Reading substitutions in a minibinder against an S1 motif protein

The target was an S1 motif domain-containing protein from the Parcubacteria group.

Target sequence: MGDDVDGEVTGIVDFGLFLKIEEGLEGLVHISEMDWSLVENPRLLFKVNEKLKARIIEIKDGKISLSIKALKDNPWKDADKKYSKDQKVDAVIIKYNKHGALASIEEGVAGLVHVSEFGTDDKLRATLELGKKYPFTITLFDPKEQKMALTYGEGK

Starting binder sequence: SAREFYKEQVVKAAVLATRRYELKKLGVEKKYYPKTFDPDDEEDQELYDEIAKLFKKYVKENRKKLKKDGLASYIELAAEFLKEFVKSLQ

In silico complex, binder last:
């Protein structure tokens, strides 16, 4: 795991592409692992018989999961030049999970607004509505781990 | 198993498509869309479970397309499911 391999595209489907690493050994690049940007149609980016590099990210049940985006420049690489702790940002609520709400600042960069700030999940969802933009302050920023924590509001 | 692996891949892609369509309906720009399936996201996991049931039903209803020894025919059926699923969102 974590090894970079050369391979040849043997097939493309809507959920991914198949990459032959060596004779008898094939892996899958899931559509979410093709690029840091949104990929809607992988056939516009890749073709059968194309040779490319990918990183092994998982081996499970004898199947190899590969990533092309792992070899590309990570949008978090330059984030330490754009963002810092205590900085005020606007972000769009895109998801909720058991820890809180995920708010997107830009393509490939999002932070977590923890549910504890609101007490309950219901209060969180009532305050920060899906799809809407709100002001936040960055309370934790770790671009190496691709982690960002946000606090709702422009201060208190 | 190999079939379970590919089921997981196609269902994750379908979850992402559903979540992105929800944001599209709210007028959210594509640059903000989620890029990956998040197993810690309760709504992603709920969608996964629901869509996995739909996929299992789809496979049952299309058993005639499966060859006894053919993982390839299973993968083709999974891809067909995803294409039809995405069309049904729109």
């Amino acid at each position: 795991m974590g090894d970079d391999v050369d391979g040849e595209v043997t097939g493309i489907v809507d959920f991914g592409l198949f990459l032959k690493i060596e004779e008898g050994l094939e892996g899958l690049v899931h559509i979410s692992e093709m690029d840091w940007s949104l990929v809607e149609n992988p056939r516009l980016l890749f073709k059968v018989n194309e040779k490319l590099k990918a990183r092994i990210i998982e081996i499970k049940d004898g199947k190899i999961s590969l990533s092309i985006k792992a070899l590309k420049d990570n949008p978090w690489k330059d984030a330490d030049k754009k963002y810092s702790k205590d900085q005020k940002v606007d972000a769009v609520i895109i998801k909720y999970n058991k820890h809180g709400a995920l708010a997107s600042i830009e393509e490939g960069v999002a932070g977590l607004v923890h549910v504890s700030e609101f007490g309950t999940d219901d209060k969180l969802r009532a305050t920060l509505e899906l799809g809407k933009k709100y002001p936040f302050t960055i309370t934790l920023f770790d671009p190496k781990e691709q982690k960002m924590a946000l606090t709702y509001g422009e201060g208190k | 198993s190999a079939r379970e692996f590919y089921k997981e891949q196609v269902v994750k892609a379908a979850v992402l498509a559903t979540r992105r369509y929800e944001l599209k309906k709210l007028g959210v720009e594509k640059k903000y869309y989620p890029k990956t399936f998040d197993p810690d996201d309760e709504e992603d996991q709920e969608l996964y479970d629901e869509i996995a049931k739909l996929f299992k039903k789809y496979v049952k209803e299309n058993r005639k397309k499966l060859k006894k020894d053919g993982l390839a025919s299973y993968i083709e059926l999974a891809a067909e499911f995803l294409k039809e699923f995405v069309k049904s969102l729109q």

All structures and changes in binding described here are computed predictions, not measurements.

The first variant combined Y33F and D41E, both at binder loop positions, with A79G in helix 3. Y33 had grazed target L38, D41 had formed a salt bridge with target K95, and A79 had rested on target V13. Compared with the starting design, predicted binding was worse. F33 packed against L38 and E41 lay along K95 and N97, but the salt bridges from binder positions 40 and 41 were gone, and G79 no longer reached V13. Glycine removes packing surface and tends to destabilize helices, which may have contributed. The start remained the running best.

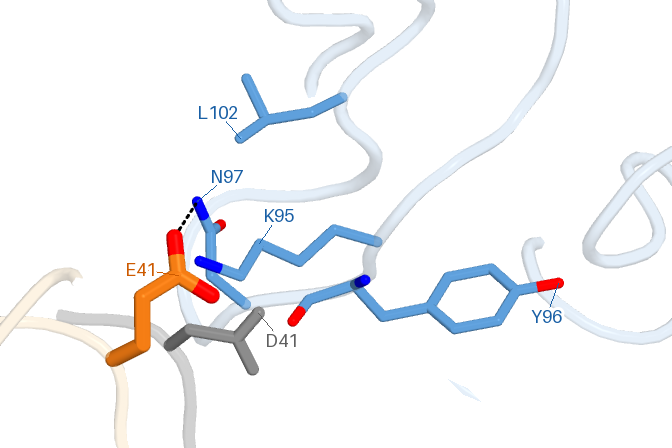
D41E near target K95, Y96 and N97, with the old side chain gray, the new one orange and target residues blue. Each close-up shows one of several predicted models, with close polar atoms joined by dashes; the description keeps to bonds found in a majority of the models.

Next came A13G in helix 1 and D44E in helix 2. Binder A13 had packed against target F15, and D44 had paired with target K95. As a result of these substitutions, predicted affinity fell sharply, and they were dropped. The variant could not be placed reliably on the target, so its contacts offered no explanation and neither substitution could be singled out.

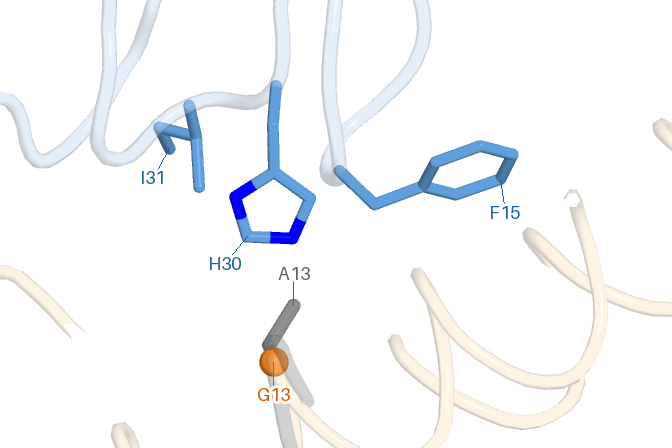
A13G near target F15, H30 and I31, with the variant laid onto the earlier design's pose.

Another variant carried A2E and A13W in helix 1 and A78I in helix 3. The binder's A13 lay on target F15, while A2 and A78 only brushed target K63 and F15, respectively. The modelled effect was unfavorable for binding, and the start was retained. Again the pose was uncertain. Tryptophan may have been too bulky for a spot where alanine already met the target, but that was only a guess.

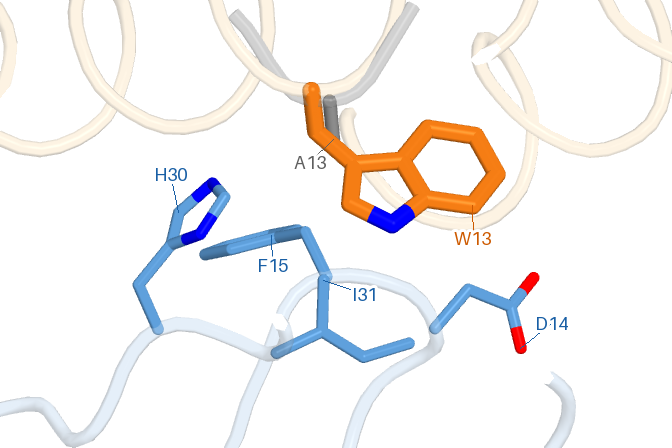
A13W beside target D14, F15, H30 and I31.

K35L, in the loop after helix 1, was paired with L54E in helix 2. Binder K35 had lain against target S37 and L38, and L54 had no consistent contact. Predicted binding after these substitutions was stronger, and the variant became the running best. L35 packed against target W36 and L38, while E54 stayed out of the interface. Nearby, binder K31 gained a backbone-to-backbone hydrogen bond with target E107, and Y32 a hydrogen bond to target K133. A nonpolar residue at 35 may have helped seat the loop, though a contribution from L54E could not be excluded.

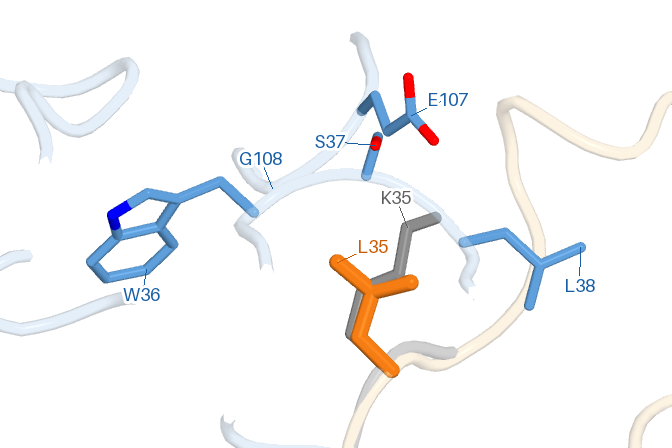
K35L with target W36, S37 and L38.

On that background came L16F in helix 1, P34A in the loop and L71D in helix 3. Binder L16 had just reached target S32, P34 had packed against I94 and K95, and L71 had skimmed K63. In a word, the prediction was better, and all three were carried forward. F16 pressed against target S32, A34 against G108, and D71 formed a salt bridge with K63, to which binder Y6 now also hydrogen-bonded. The larger ring, the less constrained loop backbone and the complementary charge were all plausible sources of the gain.

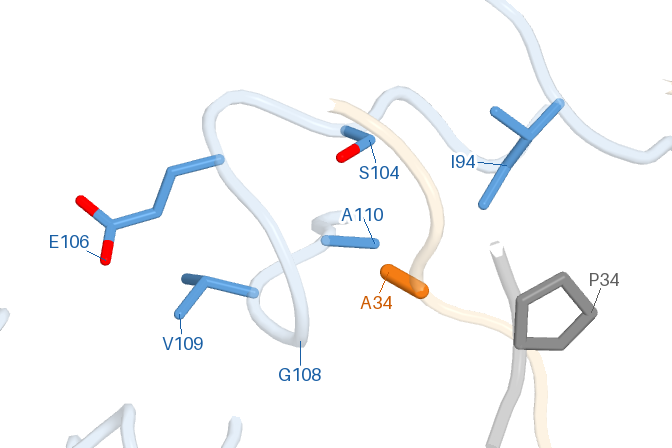
P34A near target I94, G108 and V109, with the old binder laid onto the new pose.

Y6Q in helix 1 was then tried with L82K in helix 3. Binder Y6 had packed against target F15, F18 and K63 and hydrogen-bonded to K63, and L82 had covered target D14 and F15. What the pair did to predicted binding was weaken it, so neither was kept. Q6 hardly reached the two phenylalanines, and K82 hydrogen-bonded to the backbone of D14 but left F15. The likely lesson was that an exposed aromatic patch is better covered by nonpolar side chains than by polar ones.

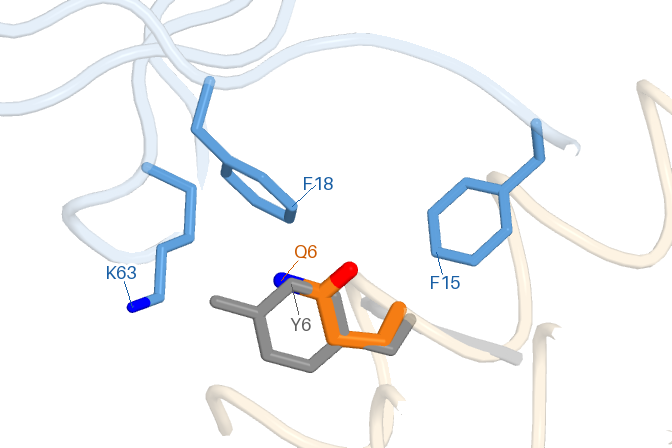
Y6Q with target F15, F18 and K63.

The following variant combined F5G in helix 1 with K30R in the loop. Binder F5 had sat on target L28 and K63, while K30 only glanced off target L38 and E107. Against the running best, predicted binding was far worse, and the variant was discarded. R30 gained a salt bridge with target E40 and a hydrogen bond to the backbone of L38, but G5 made no lasting contact. Losing a whole aromatic ring, and putting glycine in a helix, probably outweighed the new polar contacts.

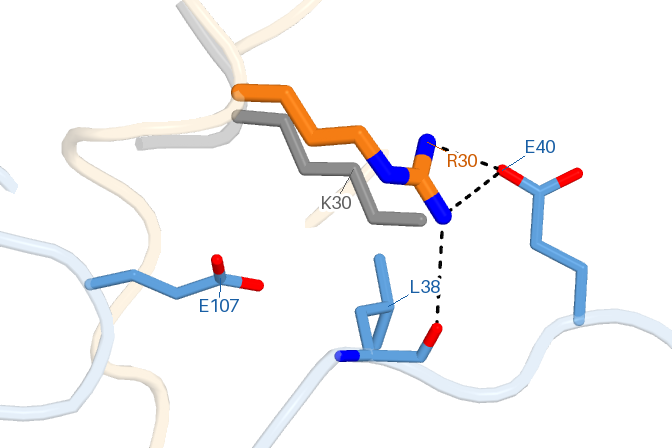
K30R with target L38, E40 and E107.

R19Q in helix 1 was combined with another try of D41E in the loop. Both binder residues had faced target K95, R19 as a like charge and D41 as a salt-bridge partner. With these substitutions, predicted affinity held about level, and the running best stood. Q19 made only slight contact with K95, while E41 moved to target N97 and K98, hydrogen-bonding to the latter's backbone. Relief of a repulsion may have offset the lost salt bridge, or neither may have mattered much.

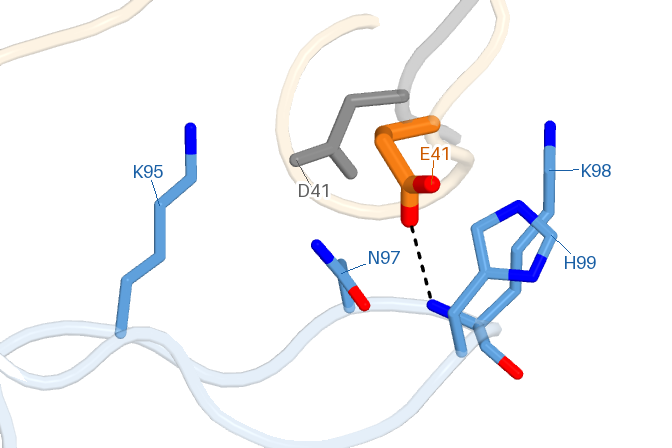
D41E among target K95, N97, K98 and H99.

Two helix 3 substitutions followed, D71S and A79V. Binder D71 had been paired with target K63, and A79 had touched target V13. The computed effect was roughly neutral for binding, and they were not adopted. S71 lost the salt bridge, and binder Y6 lost its hydrogen bond to K63, but V79 reached both V13 and F15. Extra nonpolar packing may have compensated for the polar losses.

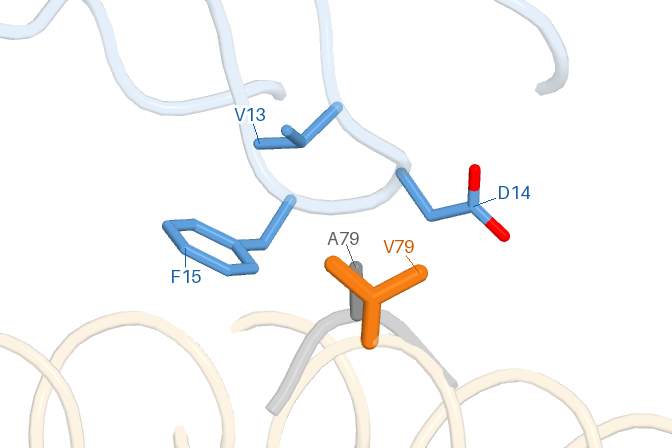
A79V beside target V13, D14 and F15.

In the loop after helix 1, V28Y was paired with Y33N. Binder V28 had packed against target V92 and G131, and Y33 had lain on target L38 with a backbone-to-backbone hydrogen bond to G108. Binding afterwards was predicted to be weaker, so the running best was unchanged. Y28 lay on target I94 instead of V92 and G131. N33 kept both of the tyrosine's contacts and added a hydrogen bond to the backbone of W36. Binder F16 also left target S32, so the bulkier residue at 28 may have shifted the fit.

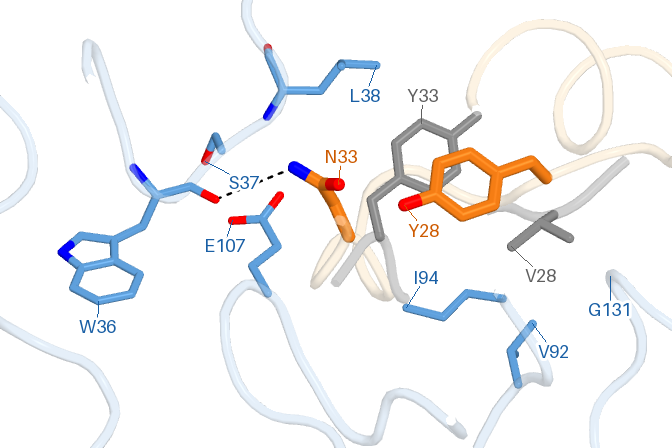
Y33N and V28Y with target W36, L38, V92, I94 and G131.

A13G in helix 1 was then revisited, together with L35W in the loop. Binder A13 still rested on target F15, while L35 by now only brushed target L38. Summed up in a word, predicted binding was better, and this became the running best. The backbone of G13 hydrogen-bonded to target H30, and binder F16 gained packing against target I31, L38 and V39, whereas W35 only grazed L38 and K95. Removing the methyl group may have let helix 1 settle closer, though neither substitution was tested alone. The earlier loss with A13G could therefore have reflected its partner, D44E, or the different background.

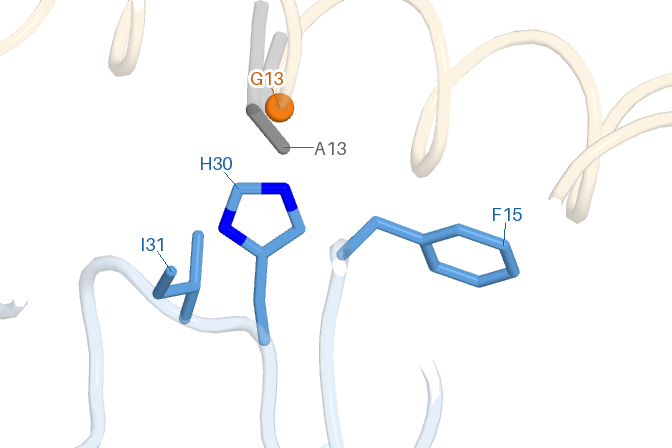
A13G next to target F15, H30 and I31.

The next variant carried Q9M in helix 1, K30Y in the loop and I75L in helix 3. Binder Q9 had packed against target F15, L28 and H30, with a hydrogen bond to H30 involving backbone. K30 had barely met target E107, and I75 had rested on target F18. Together they weakened predicted binding greatly and were set aside. No trustworthy pose emerged. Methionine lacks glutamine's hydrogen-bonding amide, which made Q9M a suspect, but no more than that.

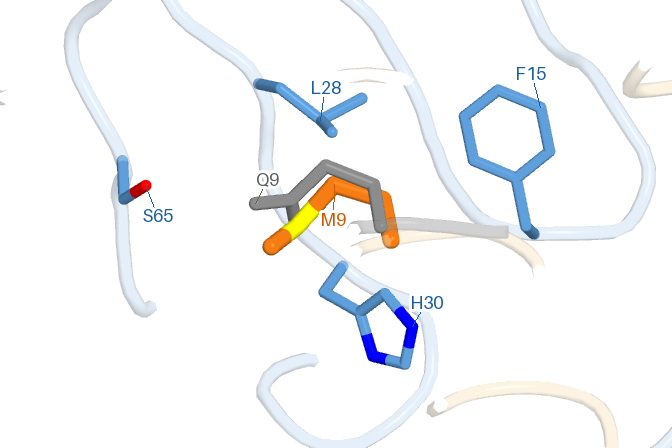
Q9M with target F15, L28, H30 and S65.

A2K and R20E in helix 1 were joined by E43D in helix 2. Binder A2 had skimmed target K63, R20 had formed a salt bridge with E40 and a hydrogen bond to the backbone of L38, and E43 had paired with both K95 and R125. Relative to the running best, the prediction was far worse, and none was kept. K2 remained peripheral. E20 retained the hydrogen bond but lost the salt bridge, and D43 made no stable contact. Reversing a charge near target E40 and shortening an acid that had reached two basic residues probably both hurt.

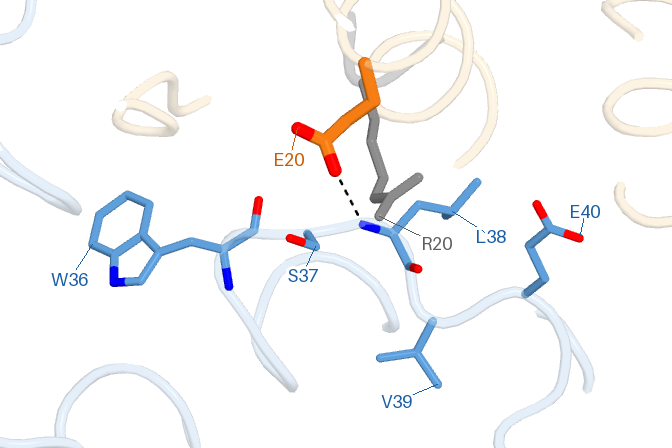
R20E beside target S37, L38 and E40.

Another variant combined A2L in helix 1, Y32L in the loop and E42K in helix 2. Binder A2 was marginal at target K63. Y32 had packed against target V92, S104, I105 and K133, with hydrogen bonds to S104 and K133, and E42 had paired with target K98. As a result, predicted affinity decreased steeply, and the running best stayed. L2 packed against K63, but L32 kept only V92 and the backbone hydrogen bond to S104, and K42 lost contact. Leucine probably could not stand in for tyrosine's ring and hydroxyl, and lysine would be expected to repel K98.

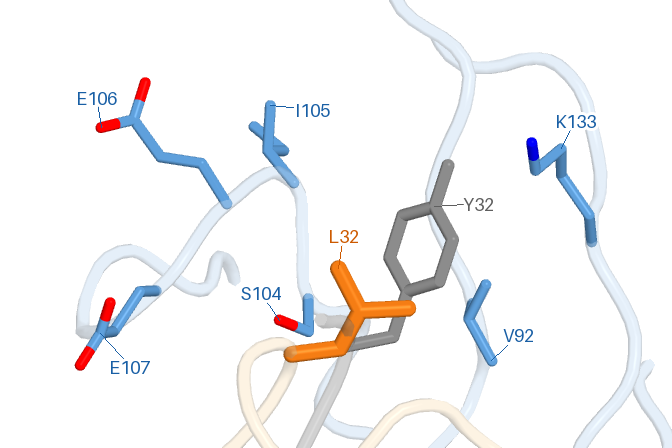
Y32L among target V92, S104, I105 and K133.

L23Q and K24F changed neighboring positions in helix 1. Binder L23 had packed against target I94, and K24 had lightly touched target E40. The modelled effect was strongly unfavorable for binding, and the pair was dropped. Q23 still met I94, while F24 found no steady partner. Binder R20 lost its hydrogen bond to target L38 and its packing on E40, and F16 left target V39. A polar amide against isoleucine, plus the loss of a positive charge near E40, may have loosened this stretch of helix.

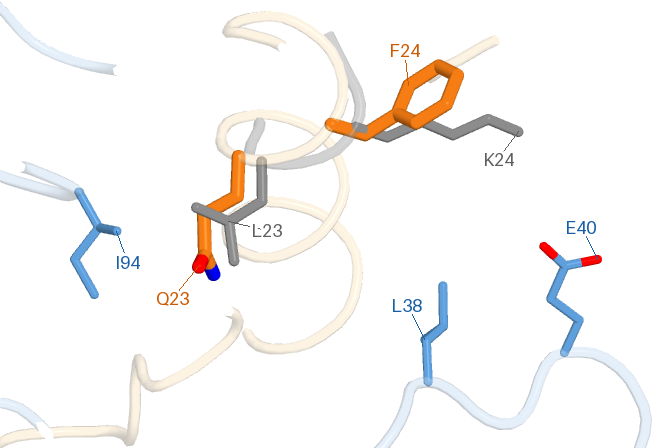
L23Q and K24F with target L38, E40 and I94.

The best design overall was thus the one formed by adding A13G and L35W. It differed from the start by A13G, L16F, P34A, K35W, L54E and L71D, and was predicted to bind far better, with a confidently modelled interface.

Final binder sequence: SAREFYKEQVVKGAVFATRRYELKKLGVEKKYYAWTFDPDDEEDQELYDEIAKEFKKYVKENRKKLKKDGDASYIELAAEFLKEFVKSLQ

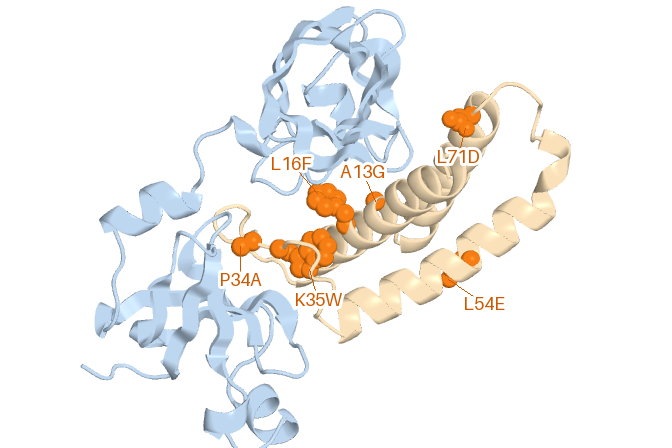
The final complex, with the target pale blue, the binder pale orange and the side chains that differ from the start as orange spheres.

Because substitutions always came in groups, the preferences at single positions were inferences. The predictions favored covering the target's V13, F15, F18 and L28 patch with aromatic binder residues at 5 and 6 and aliphatic ones at 10, 75, 79 and 82. Near target H30 they favored glutamine at binder position 9, a very small residue at 13, and phenylalanine at 16 reaching target I31, L38 and V39. On the target's V92, I94 and S104 surface they favored binder L23, a compact V28 and tyrosine at 32, with the adjoining loop backbone hydrogen-bonded to target E107 and G108.

The predictions also favored matched charges: binder R20 against target E40, and acidic binder residues at 41 to 44 facing target K95, K98 and R125, with the reach of glutamate at 43. The salt bridges from binder positions 41 and 71 appeared more exchangeable. They disfavored variants that stripped the aromatic anchors, put polar groups on nonpolar patches, added bulk at binder positions 13 or 28, or reversed a paired charge.